Reading a minibinder's interface with a deaminase

A tryptophan on one of the target's helices is the most distinctive residue of this site, a broad aromatic surface with arginines nearby. The target is a CMP/dCMP-type deaminase domain-containing protein from Actinomycetota, possibly just one domain of it, and the binder has 65 residues. All structures and binding changes here are computed predictions, not observations.

Target: MHAAGQDGWDALDEIWREAFRQAWEATVTGNIGVGAVVSDDTGRIVAASRNRVTDREAPIGELAGTTLAHAEMNALARLPFRAPRTLVLTTTLQPCLQCAAAIRMGPIARVRVAGADPLWDGAGAFSHLNSWLGRRSDAPVEGPRRDEVGVFATLLARVGPGARDHVEEGLRARGEGPLLDLAARVRADGTVDKLRHGSVTAAFTALRPDLLDVVDQLRRSGT

Starting binder: GFDFDDIGRDDPFFRRNFRQLERPFRALARKNDPDIDEQEFFQLVMILAYVLAKAENSGDAMYMH

The binder lays Phe25 and Leu28 of its first helix against target Ala102 and Met105. Its second helix sets Leu44 on that tryptophan, Trp132, and its tail reaches target Trp120. Each variant is compared with the reference, the best design so far. Mutations always belong to the binder.

Gln43Glu in the binder is expected to raise affinity for the target. Both side chains hydrogen-bond to target Asn130 from the second helix. Elsewhere, binder Pro34 gains contact with target Arg82, while binder Glu40 loses its bond to target Ser131. The added negative charge may suit this arginine-rich neighborhood. This variant becomes the reference.

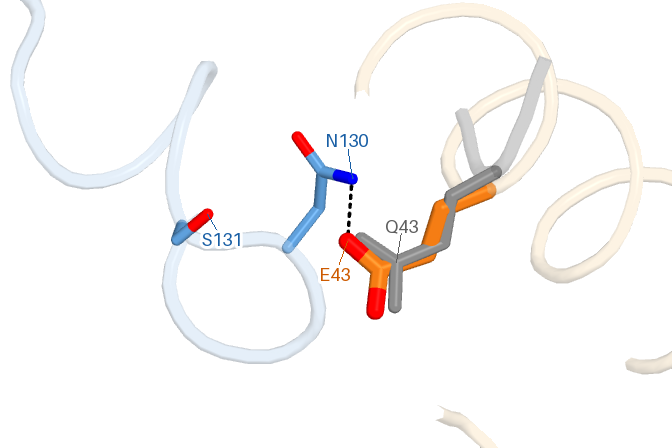
Gln43Glu beside target Asn130 and Ser131, with the old side chain gray, the new one orange and target residues blue. Each close-up shows one of several predicted models, with close polar atoms joined by dashes; some don't hold up in repeat predictions, and the text doesn't count them.

The Val51Lys + Ser58Glu variant is predicted to bind the target better. On the second helix, lysine's long hydrocarbon stem keeps valine's contact with target Leu97. Glu58 grazes target His166, where serine had no lasting partner. Neither mutation can be credited alone, and both carry forward.

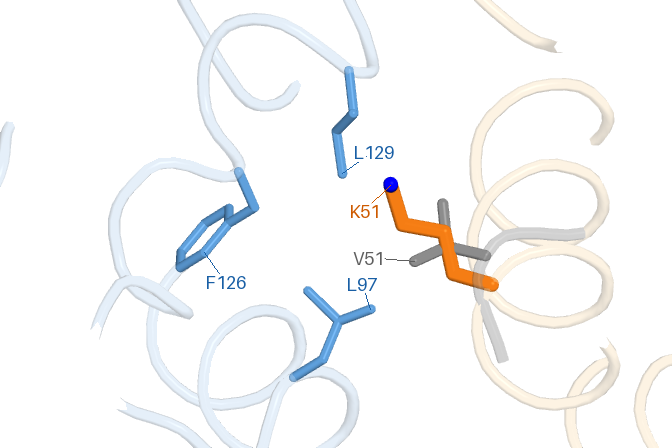
Val51Lys with target Leu97, Phe126 and Leu129.

The predicted outcome of Met64Ile is a large loss of binding. In the tail, methionine rests on target Cys96 and Trp120, but the isoleucine variant cannot be placed reliably. A shorter, branched side chain may fit poorly with the tail as it lies here. The reference stands.

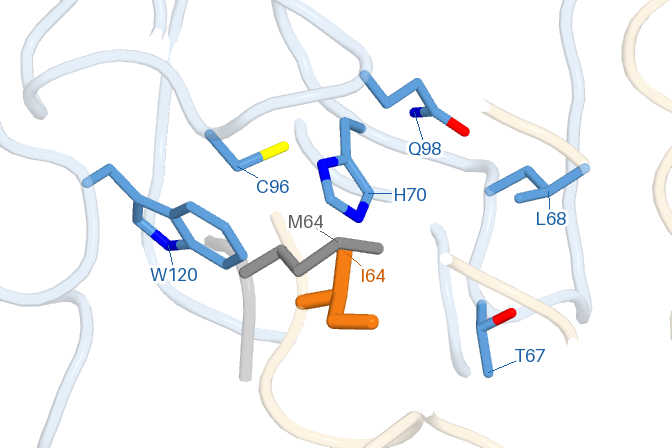
Met64Ile near target His70, Cys96 and Trp120.

The short version for Gln20Leu: likely no change in predicted binding. Leucine keeps this first-helix position against target Leu68 but cannot make glutamine's hydrogen bond to Thr66, and binder His65 leaves target Cys96. The hydrogen bond seems dispensable, but with no gain, glutamine stays.

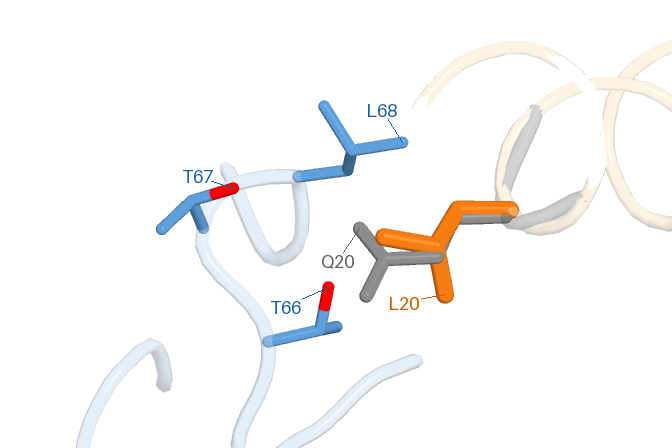
Gln20Leu with target Thr66, Thr67 and Leu68.

Met62Glu is expected to lower affinity sharply. This tail methionine has no consistent partner, whereas glutamate forms a salt bridge with target Arg164. Binder Leu52 also gains contact with target Leu97, but binder Lys31 and Leu44 lose target Phe81 and Asn130, respectively. These shifts do not clearly explain so large a drop. The mutation is rejected.

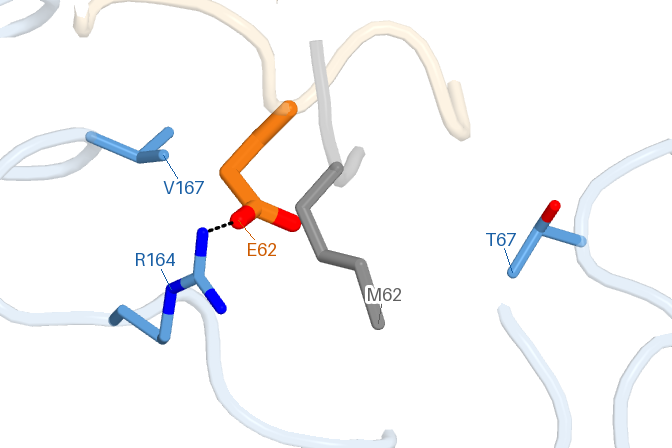
Met62Glu with target Thr67, Arg164 and Val167.

The Leu52Gln variant is predicted to bind much worse. Leucine, on the second helix, only brushes target Leu68 and Gln98, and with glutamine no trustworthy complex emerges. Such light contacts offer little explanation, and the reference is unchanged.

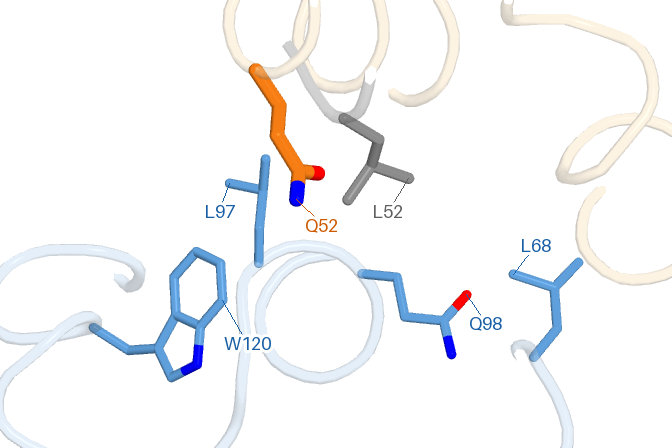
Leu52Gln among target Leu68, Leu97, Gln98 and Trp120.

The computed outcome of Pro24Val is a large loss of binding. Proline lies against target Leu63 from the first helix, and the valine variant finds no dependable position. The swap changes backbone constraints as well as shape, but the cause is unclear. Proline stays.

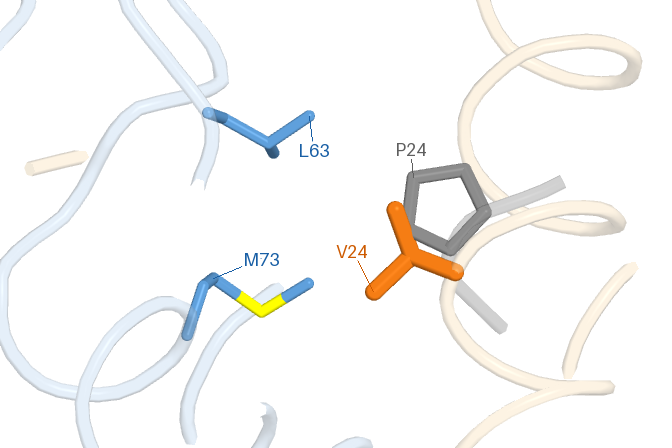
Pro24Val with target Leu63 and Met73.

The short version for Pro24Val + Met62Glu: likely no change in modelled binding. Valine takes over proline's contact with target Leu63, and Glu62 again pairs with target Arg164. Target Met105 exchanges binder Leu44 for Leu28. Each mutation alone fares badly, so the effects do not add, and the contacts do not say why. The pair is not kept.

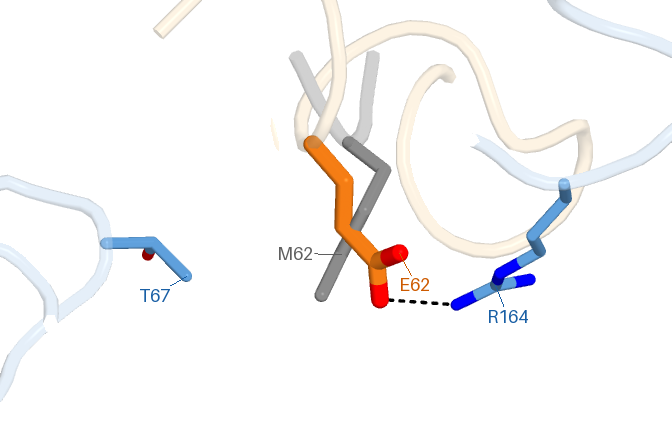
Met62Glu with target Thr67 and Arg164.

Asp33Gly + Asn57Tyr + Met64Ile is expected to raise affinity. Between the helices, Asp33 gives up packing and a hydrogen bond with target Trp132 and a salt bridge with Arg136; glycine merely skims Arg82. Position 57 has no stable contact either way, and Ile64 trades target Cys96 and Trp120 for a light touch on Thr67. Nearby, binder Asn32 gains a hydrogen bond to the backbone of target Met105. Glycine may let the loop settle differently, but no mutation is isolated. All three carry forward, including the isoleucine that fares badly alone.

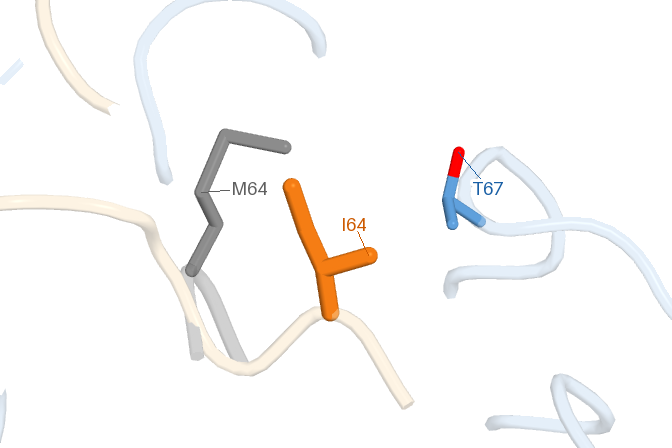
Met64Ile near target Thr67, with the old binder laid onto the new pose.

The Pro24Val + Lys51Val variant is predicted to bind worse. Val24 still meets target Leu63, but Val51 retains only Leu97, whereas lysine also reaches Leu129. Binder Asn32 switches its hydrogen bond from the backbone of target Met105 to that of Pro80. Shorter reach at 51 may contribute, though either mutation could be responsible. Neither is kept.

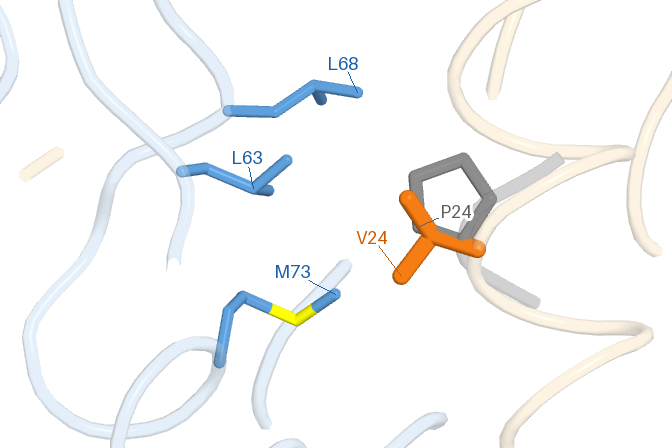
Pro24Val with target Leu63, Leu68 and Met73.

The predicted outcome of Glu43Thr + Asp60Phe is a severe loss of binding. In the reference, Glu43 now only grazes target Asn130, and Asp60 in the tail grazes Leu119 and Arg174. The variant has no reliable placement. Removing both negative charges near target arginines may be costly, and the pair is discarded.

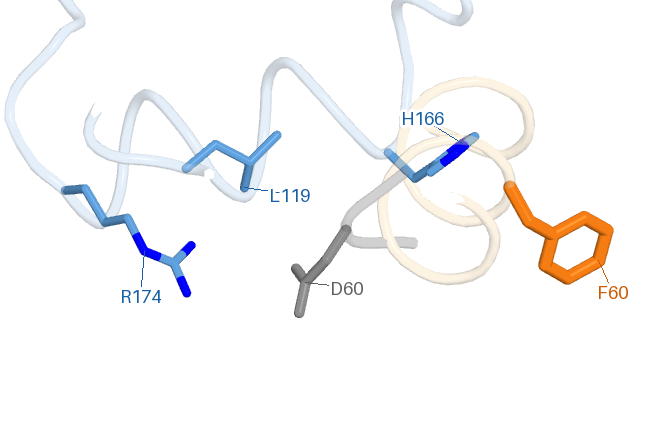
Asp60Phe near target Leu119, His166 and Arg174, with the variant laid onto the earlier design's pose.

The short version for Lys31His + His65Leu: likely much worse binding, as modelled. From the first helix, Lys31 hydrogen-bonds to the backbone of target Ala77 and Leu79, while the terminal His65 rests on target Pro161. No credible complex is found for the variant. Histidine may lack lysine's reach to that backbone, although the tail mutation could matter too. Both are dropped.

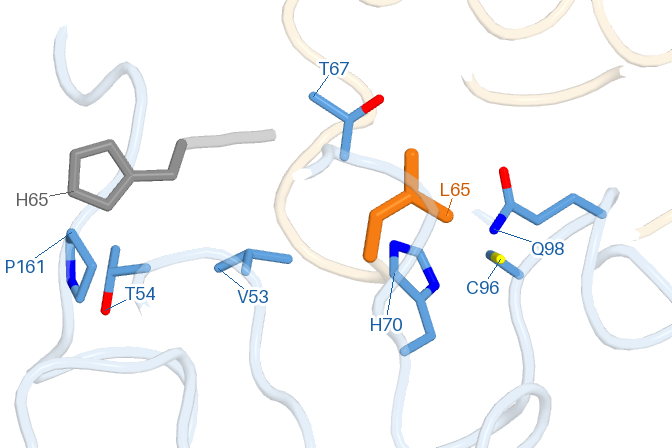
His65Leu near target Val53, His70, Cys96 and Pro161, with the variant laid onto the earlier design's pose.

Leu52Gln, made on the current reference, is expected to raise affinity. Leucine only skims target Gln98 and Trp120, whereas glutamine hydrogen-bonds to Thr67 and lies against Leu68. Binder Asp60 gains contact with target Val167, though binder Leu48 loses target Ala101 and Phe126. The same mutation fares badly before the changes at 33, 57 and 64, which may make room for this polar contact. This variant becomes the reference.

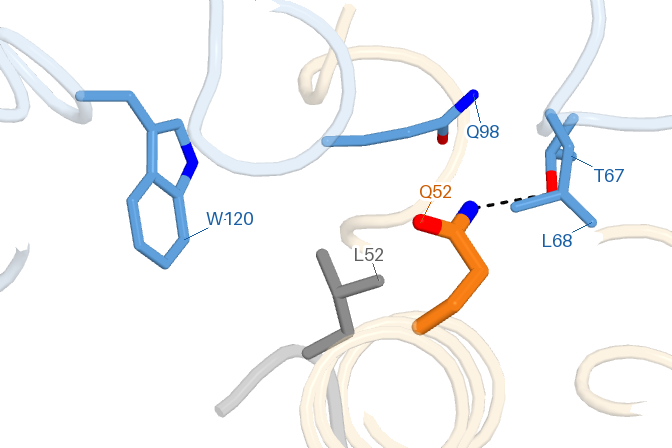
Leu52Gln with target Thr67, Leu68, Gln98 and Trp120.

The Lys51Val + Gln52Ala + Ile64Met variant is predicted to bind worse. Valine weakens lysine's contacts with target Leu97 and Trp120, and alanine loses the bond to Thr67 and most contact with Leu68. Ile64 by now sits on target Cys96 and Trp120, with a backbone hydrogen bond to His70; methionine keeps only Trp120. Contacts thin at every mutated position, so blame cannot be assigned. The reference stands.

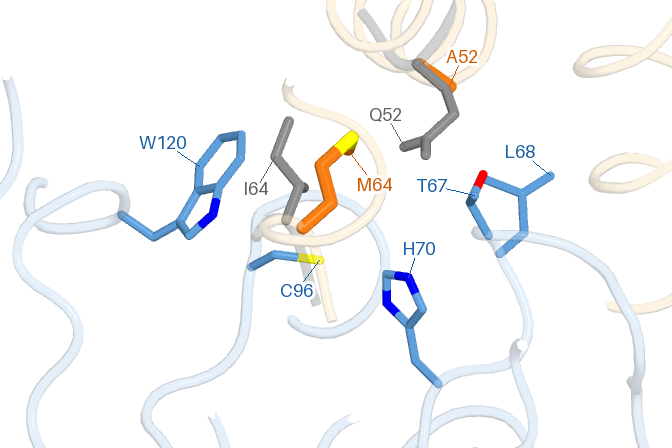
Ile64Met and Gln52Ala with target Thr67, Leu68, His70, Cys96 and Trp120.

The computed outcome of Arg16His + Leu28Val + Gln52His is a large loss of binding. Arg16, on the first helix, has no regular target partner, but Leu28 nestles against target Leu76, Ala102 and Met105, and Gln52 bonds to Thr67. The variant cannot be positioned with confidence. Valine may underfill the hydrophobic patch, or histidine may miss Thr67. None is kept.

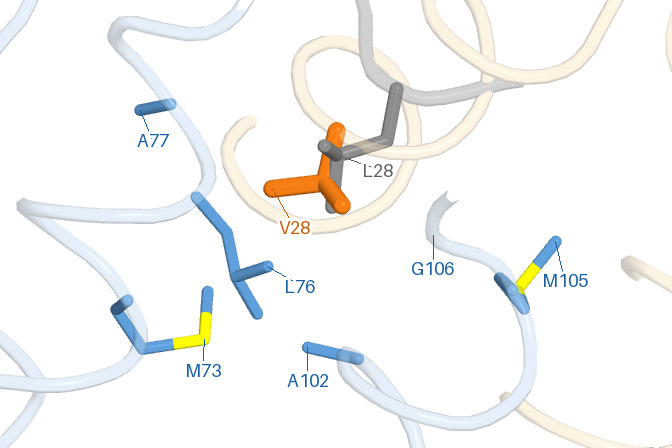
Leu28Val among target Leu76, Ala102 and Met105.

The short version for Glu43Thr: likely far weaker predicted binding. Glutamate only brushes target Asn130, while threonine meets Leu133 in a shifted binder whose Gln20 and Leu21 leave target Leu68. Gln20 also loses its bond to target Thr66. Glutamate's charge, or its better fit in a helix, may matter more than its direct contact. It stays.

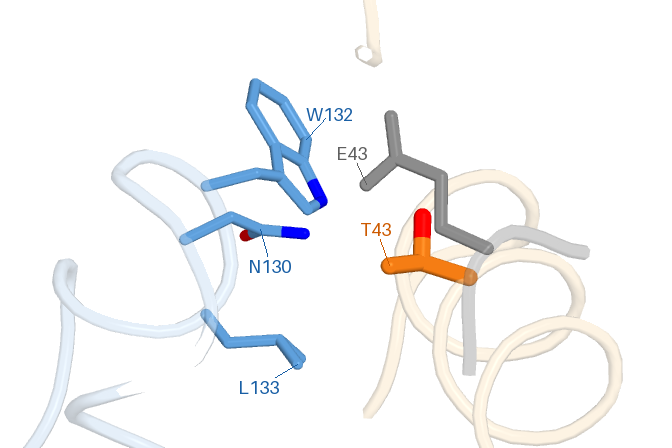
Glu43Thr with target Asn130, Trp132 and Leu133, with the old binder laid onto the new pose.

The best design overall carries Gln43Glu + Val51Lys + Ser58Glu + Asp33Gly + Asn57Tyr + Met64Ile + Leu52Gln. It is predicted to bind far better than the start, with a confidently modelled interface.

Final binder: GFDFDDIGRDDPFFRRNFRQLERPFRALARKNGPDIDEQEFFELVMILAYKQAKAEYEGDAMYIH

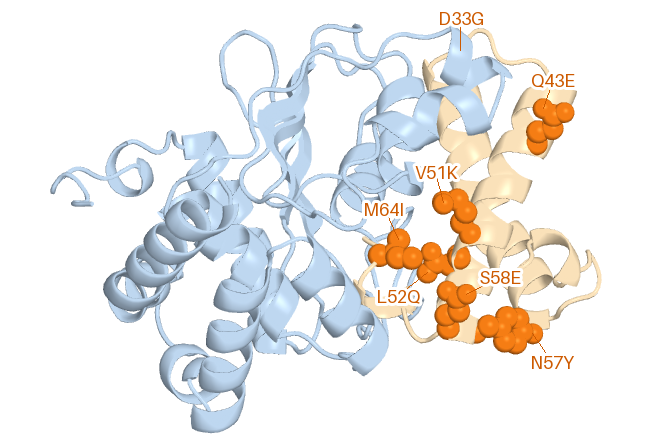
The final complex, with the target pale blue, the binder pale orange and side chains that differ from the start as orange spheres.

The predictions favor a hydrophobic center: binder Phe25, Leu28, Phe41 and Leu44 cover target Ala101, Ala102, Met105 and Trp132, while Tyr63 and Ile64 seat the tail on target Val167 and Trp120. Most of these positions are supported by contacts rather than isolated mutations. Around them, the favored binder has a long side chain at 31 to bond with the target's backbone, glutamate at 43, lysine at 51 to span target Leu97 and Trp120, and glutamine at 52 for target Thr67.

The predictions argue against threonine at 43 and, less firmly, against shortening 28, 31 or 51. A new salt bridge from position 62 brings no predicted gain. Gln52 and Ile64 are favored only alongside the other changes, so avoid transferring either to another design on its own.